# Side-chain edits in a minibinder against glycine cleavage system H protein

The binder covered a patch of bacterial glycine cleavage system H protein formed by short strands and adjoining loops, where exposed valines and a tyrosine lay among acidic side chains. The binder, an 80-residue miniprotein, met this surface with its first two helices.

Target sequence: MSRDKSKLLYAETHEWVDVADEGGQKIATIGISGFAIEQLNDLVYMELPEVGKTIDAGEEFGEVESVKAVSPLYSPVGGEVIEVHAELPDNLDQLNDDPYDFGWIVKLKIDDESALEKLMDFAAYEKQCAESG

Starting binder sequence: SESPEEEAARSLLKRVIKIFNMYLDEGMPKEEIVEIAVDFVAERLAEKAGIYLNERDKEPLREFLYALAEVVEEERRRRQ

Predicted starting complex, target first:
Amino acid sequence: MSRDKSKLLYAETHEWVDVADEGGQKIATIGISGFAIEQLNDLVYMELPEVGKTIDAGEEFGEVESVKAVSPLYSPVGGEVIEVHAELPDNLDQLNDDPYDFGWIVKLKIDDESALEKLMDFAAYEKQCAESG
Amino acid sequence: SESPEEEAARSLLKRVIKIFNMYLDEGMPKEEIVEIAVDFVAERLAEKAGIYLNERDKEPLREFLYALAEVVEEERRRRQ
Repeated sequence: MSRDKSKLLYAETHEWVDVADEGGQKIATIGISGFAIEQLNDLVYMELPEVGKTIDAGEEFGEVESVKAVSPLYSPVGGEVIEVHAELPDNLDQLNDDPYDFGWIVKLKIDDESALEKLMDFAAYEKQCAESG
Repeated sequence: SESPEEEAARSLLKRVIKIFNMYLDEGMPKEEIVEIAVDFVAERLAEKAGIYLNERDKEPLREFLYALAEVVEEERRRRQ
């Protein structure tokens, strides 16, 4: 399924969030933006969290590494890790090509929806990227 | 079973091999790739282990990484 980046929510630290309702439970799918991947460039390593771990909004849950930089991955929302993209660390080339579909990193069962209110929409996120860069 | 230090070393080596393959695919000269890998390893040793290599200590690392690059090149030829 193709994910539309213009409809996602964004953290200041460049993580995107796609929120879906599944039977009354909100599920967050989380990745990093194409902008972040472009800034990191040559990706060589990624660390994923364990399924079952509870993560607070703003908490580091993993990391991504390029030849020149190591970047923590921060969760935009709080919740329990219910799925990780276990094959992603061995397929970082495809993350470069498809950050919004293939490039999903983790899925959380959201326990605190209030953090969603602090996230940016795509227009606000693009403005931040333009002003930073 | 593998110790934490052995696991960290293996993980670092895997990342270096990915660097070699990536830049060899782009046609970068092997000598240039080795210098990038020396800097990468030195920075990670400093950051992760508190080990700071001086320039003298980097020479054995460079020699090792050059030899590793030759192994990677040989393996790539065998896959063609």

All structures and binding effects described here came from computational prediction, not laboratory measurement. Each round edited the template, meaning the best binder so far, and was compared with it.

## Contacts around target E65 and V70

Round 1 combined R15I/I36V/R44K. Binder R15 had packed against target Y45, and I36 had grazed target V67. Binder R44 had lain against target E65 and V70 and hydrogen-bonded to the S66 backbone, and both arginines had formed salt bridges with E65. Against the template, the variant was predicted to be much worse, and it could not be placed reliably. Weaker charge pairing at target E65 was a possible cause, though no edit was isolated.

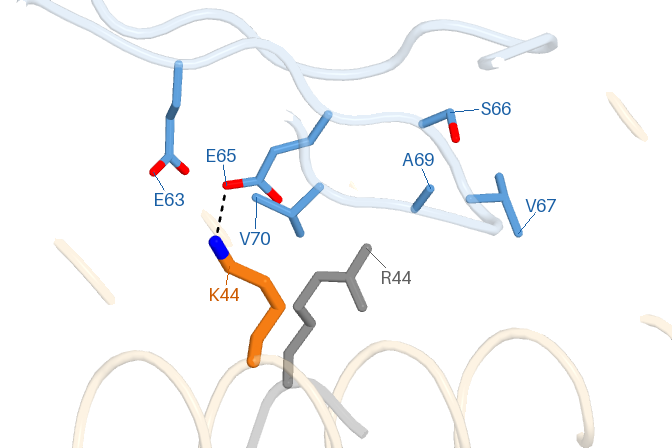
R44K near target E65, S66 and V70, with the old side chain in gray, the new one in orange and target residues in blue. Each close-up shows one of several predicted models, with close polar atoms joined by dashes; only those that persist from model to model count as bonds in the text.

Round 2 made E47V, replacing a helix 2 glutamate that only brushed target V70. The edit was expected to leave the complex essentially unchanged, and the template stayed. The valine made no lasting contact, so little was apparently lost or gained.

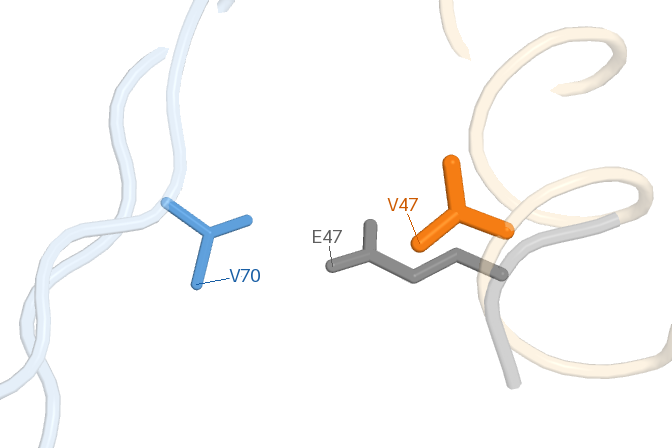
E47V beside target V70.

Round 3 tested R44H, replacing the arginine that spanned target E65, S66 and V70. The predicted affinity came out behind the template's, with no dependable binding mode. Histidine, shorter and mostly neutral, probably could not reproduce the arginine's contacts in this setting.

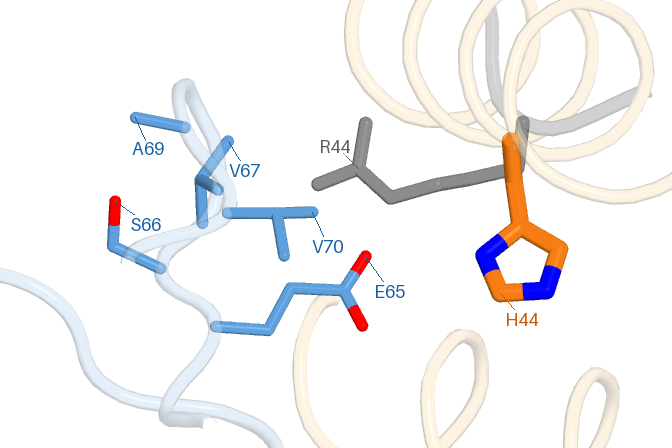
R44H near target E65, S66 and V70.

## The central valines and the flank of helix 1

Round 4 introduced F40L in helix 2, where phenylalanine had rested on target V44, E65 and V67. The variant was modelled as much worse, and its position on the target was uncertain. Leucine kept the hydrophobic character, suggesting that the ring's size and flat shape mattered.

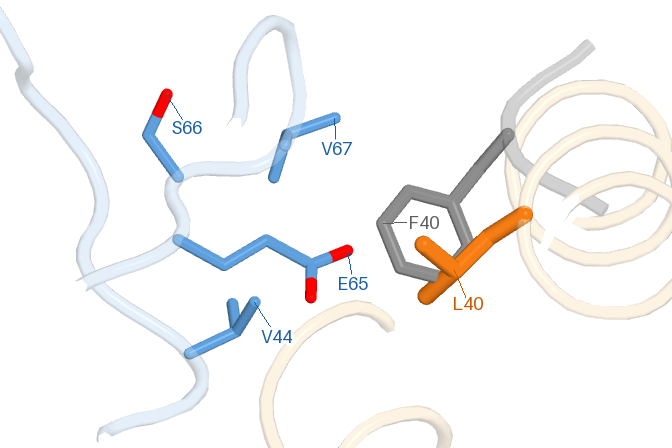
F40L among target V44, E65, S66 and V67.

Round 5 made K14E, reversing a helix 1 charge that had no persistent target contact. The edit was expected to leave binding about the same and was not kept. The glutamate also stayed clear of the target, which probably explained the tolerance, although neighboring binder R15 gained packing against target E65.

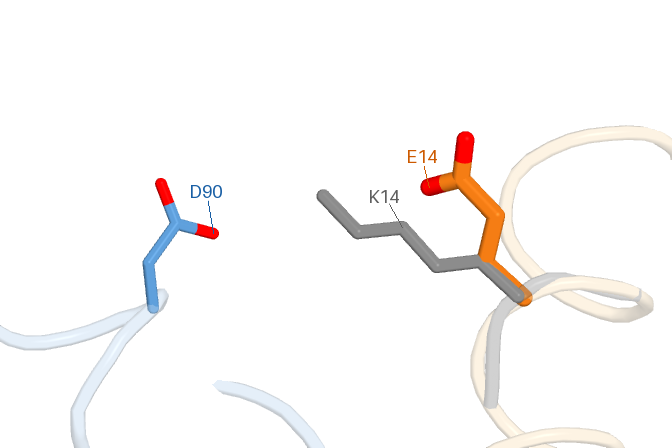
K14E shown with target D90.

Round 6 combined S11W/K14S/M22V in helix 1. Binder S11 had skimmed target Y45, K14 had lacked a regular partner, and M22 had packed against target D42. The computed affinity fell far behind, and no clear pose emerged. Tryptophan might have crowded the edge, or valine, short and a poor helix former, might have lost the methionine's packing.

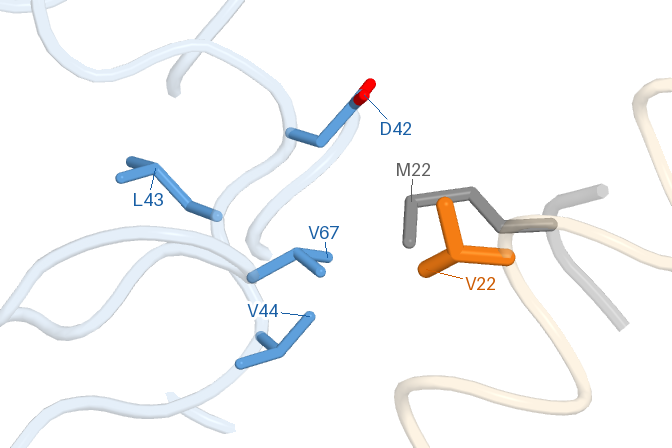
M22V near target D42, L43, V44 and V67.

## The acidic residues and target V44

Round 7 tried R44F, replacing the arginine paired with target E65. The prediction was much worse than for the template and gave no reliable placement. Phenylalanine offered neither a charge nor a hydrogen-bond donor, which likely left the target's carboxylate and S66 backbone poorly satisfied.

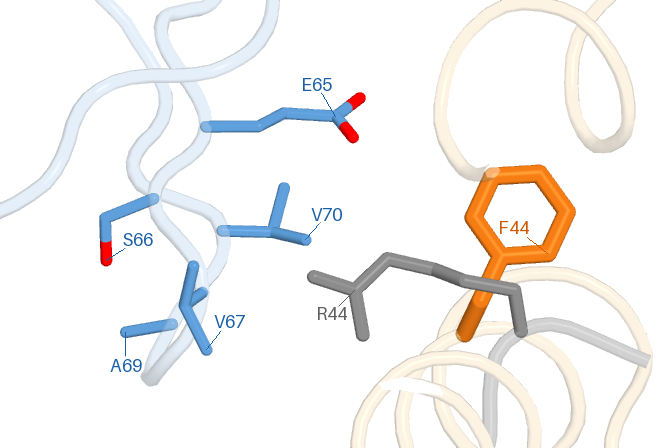
R44F near target E65, S66 and V70.

Round 8 made E26R in helix 1, where the glutamate had sat close to the similarly charged target D42. The edit was expected to strengthen the complex, and the variant became the template. R26 formed a salt bridge with target D42, apparently turning repulsion into attraction.

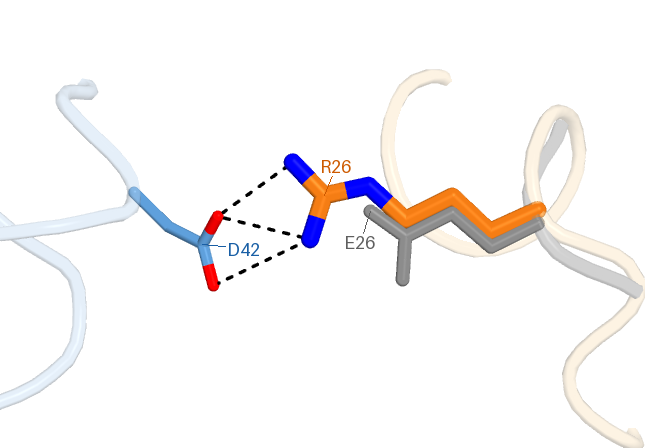
E26R beside target D42.

Round 9 tested K18F, replacing a helix 1 lysine that packed against target V44. The predicted affinity came out lower, and the edit was dropped. Phenylalanine touched the same valine, so the contacts did not explain the decline.

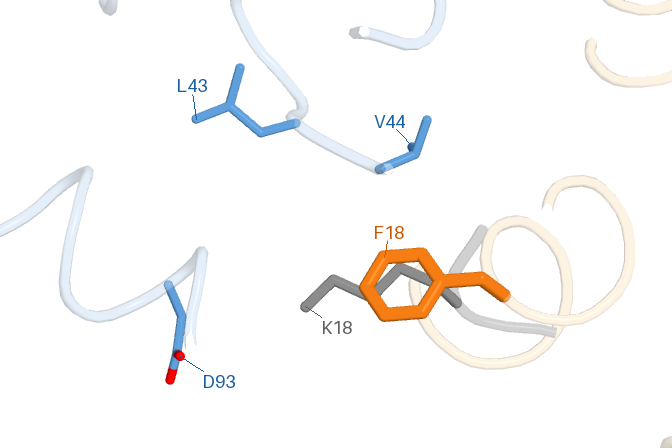
K18F near target L43, V44 and D93.

Round 10 introduced Y23R. This helix 1 tyrosine had hydrogen-bonded to target D42 and packed against both D42 and V67. The variant was predicted to be much worse, with no well-defined pose. Arginine could in principle pair with aspartate, but it probably could not replace a rigid ring covering the valine.

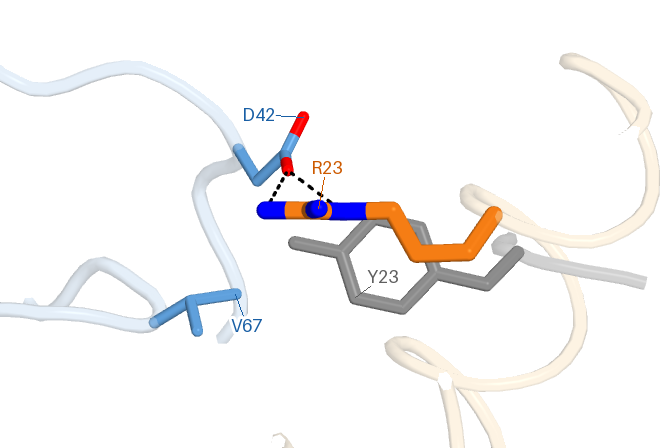
Y23R near target D42 and V67.

## Contacts across both helices

Round 11 combined R15N/K18H/F40L. Binder R15 had engaged target Y45 and E65, K18 had touched target V44, and F40 had covered target V44, E65 and V67. Together the edits were expected to weaken the complex greatly, and the pose was unresolved. F40L alone had done likewise, so the other edits could not be judged.

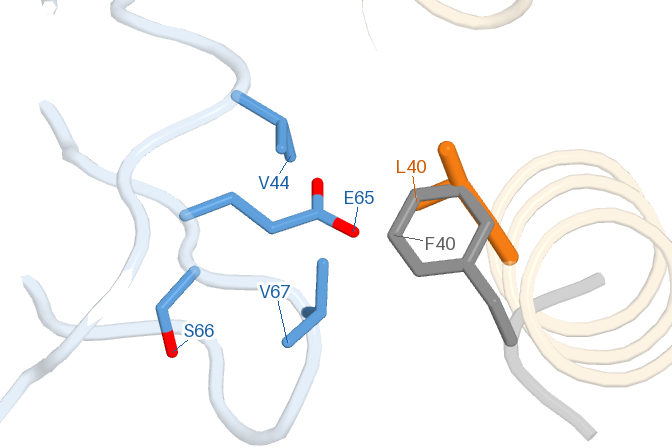
F40L near target V44, E65 and V67.

Round 12 made R15Q/I19V/K48R. Binder R15 and K48 had formed salt bridges with target E65 and E63, respectively, while I19 had packed against target V67. The modelled affinity came out far behind, without a trustworthy placement. Glutamine removed a charge and valine shortened a hydrophobic contact; either could have contributed, as could the bulkier arginine.

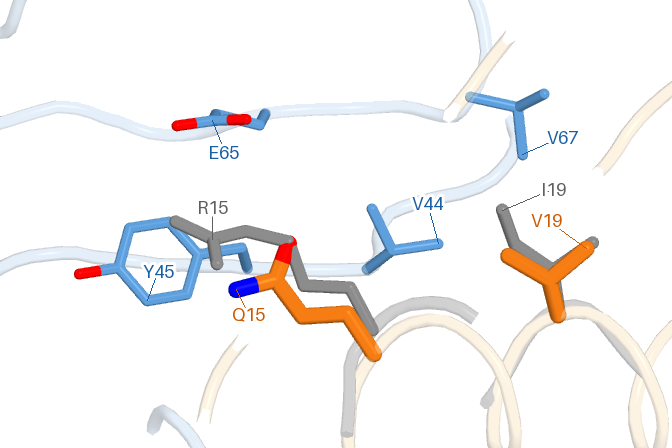
R15Q and I19V near target V44, Y45, E65 and V67.

Round 13 tested Y23W/R26A/R44I. Binder Y23 had contacted target D42 and V67, R26 had paired with D42, and R44 had reached target E65, S66 and V70. The variant was predicted to be much worse and had no settled pose. It lacked the tyrosine hydroxyl and both arginine charges, so losses at the two acidic sites may have added up.

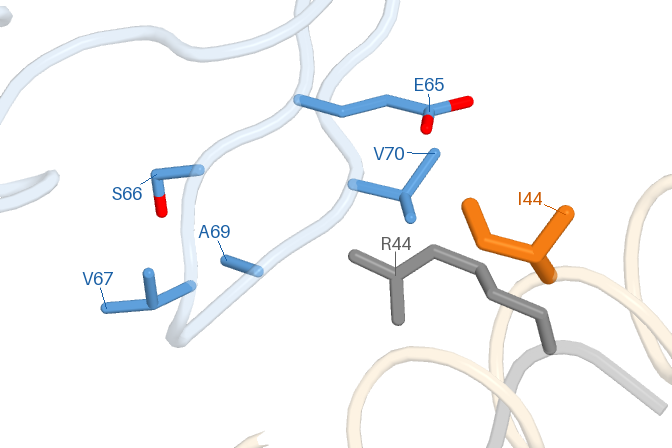
R44I near target E65, S66 and V70.

Round 14 repeated E47V, now alongside R26, again replacing the glutamate that grazed target V70. The edit was expected to make little difference and was not retained. As before, the valine found no stable target contact.

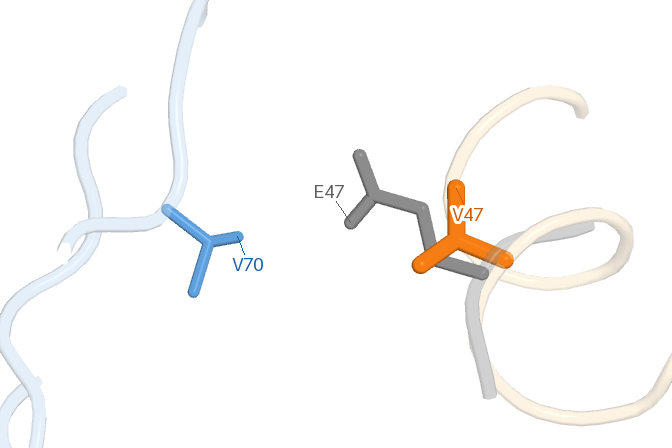
E47V next to target V70.

Round 15 combined R15E/Y23K/R44L. Both binder arginines had paired with target E65, and Y23 had lain against target D42 and V67. The computed affinity dropped far below the template's, and the binding mode was uncertain. Plausibly, target E65 now faced a like charge in place of its partners while V67 lost aromatic cover, but these effects were not separated.

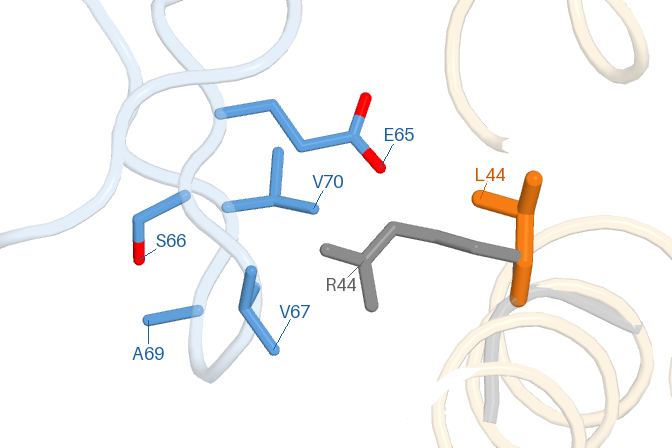
R44L near target E65, S66 and V70, with the variant laid onto the earlier design's pose.

## The strand surface from target V44 to V70

Round 16 made R44H/E47V/A67E. Binder R44 had contacted target E65, S66 and V70, E47 had brushed V70, and binder A67, in helix 3, had had no steady target contact. The variant was predicted to be better and became the template.

H44 hydrogen-bonded to and packed against target E65, V47 packed against target V70, and binder F40 gained contact with target S66. Binder E67 stayed off the interface. Individually, R44H had been unfavorable and E47V neutral. The smaller histidine may have let valine reach target V70, while removing E47 may have offset the lost positive charge. Contributions from A67E or the previously acquired R26 could not be excluded.

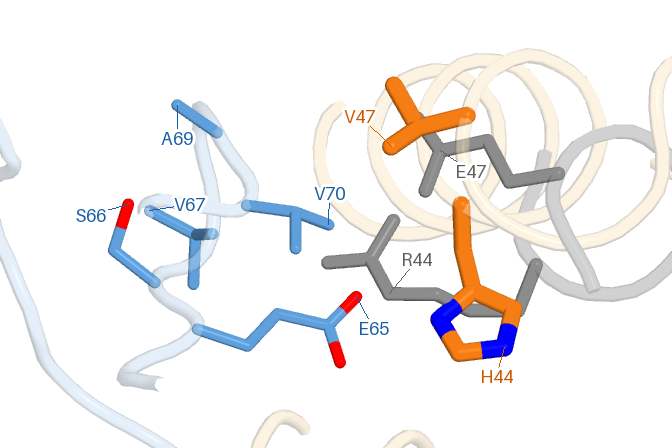
R44H and E47V near target E65, S66 and V70.

Round 17 tested I19S/Y23W/F40Y. Binder I19 had packed against target V44 and V67, Y23 against target D42 and V67, and F40 against target V44 and E65 through V67. The edits were expected to weaken the complex sharply, and no dependable pose remained. All three altered the cover over target V67, where added hydroxyls or a larger ring may have fitted poorly.

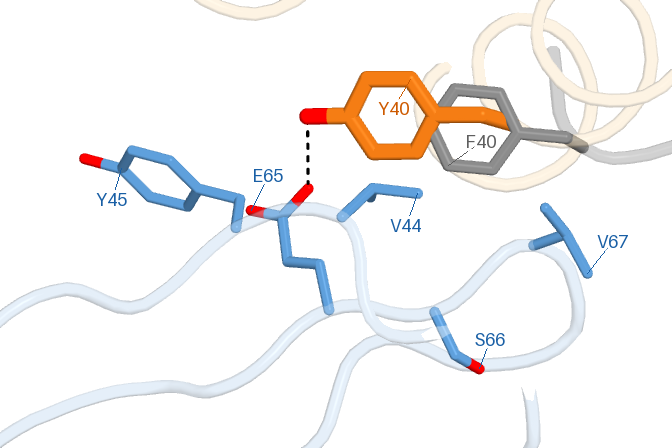
F40Y near target V44, E65, S66 and V67.

Round 18 returned to K18F, replacing the lysine on target V44 in a template that now carried R44H/E47V/A67E. The predicted affinity came out ahead, and the edit was kept. F18 packed against target V44, and binder R15 gained contact there too. Because the same edit had been unfavorable in round 9, its benefit seemed to depend on the helix 2 and 3 changes, perhaps through a small shift in seating.

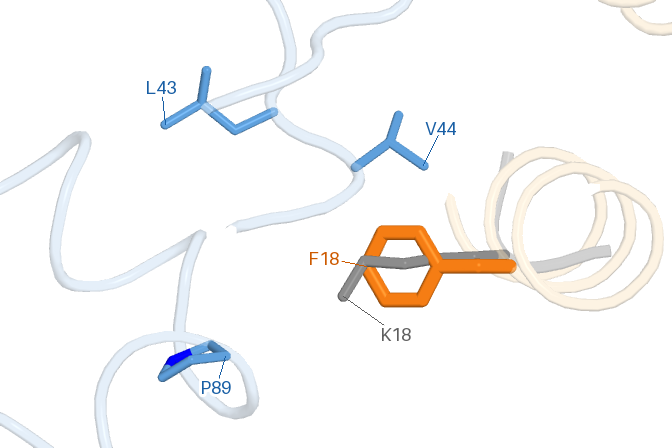
K18F near target L43, V44 and P89.

## The assembled interface

The best design came from round 18 and carried K18F/E26R/R44H/E47V/A67E. It had a confidently modelled interface and was predicted to bind far better than the starting design.

Final binder sequence: SESPEEEAARSLLKRVIFIFNMYLDRGMPKEEIVEIAVDFVAEHLAVKAGIYLNERDKEPLREFLYELAEVVEEERRRRQ

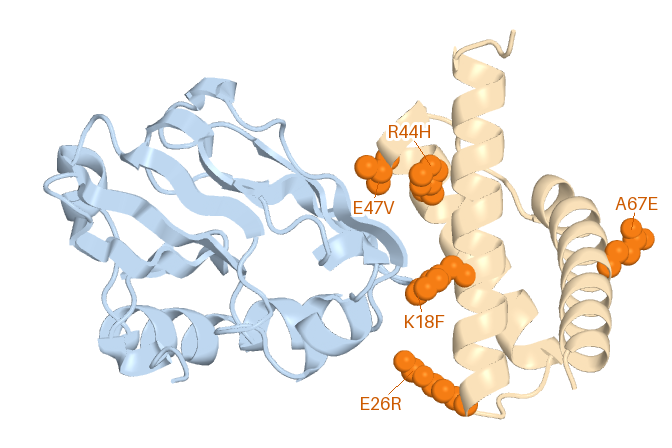
The whole final complex, with the target in pale blue, the binder in pale orange and side chains that differ from the start as orange spheres.

The predictions favored hydrophobic cover over target V44 and V67, supplied by binder I19, Y23, I36 and F40, with polar partners for the surrounding acids. Single edits supported phenylalanine at binder position 40, tyrosine at 23 and arginine at 26, the last two engaging target D42 beside binder M22. Binder R15 and K48 paired with target E65 and E63, although neither was tested alone.

At binder position 44, the predictions favored a hydrogen-bond donor for target E65: arginine, or histidine when accompanied by V47 against target V70 and by the binder's E67. F18 helped only after those changes. The predictions argued against an acid facing target D42, a purely hydrophobic side chain at binder position 44, and the loss of either aromatic ring over target V67.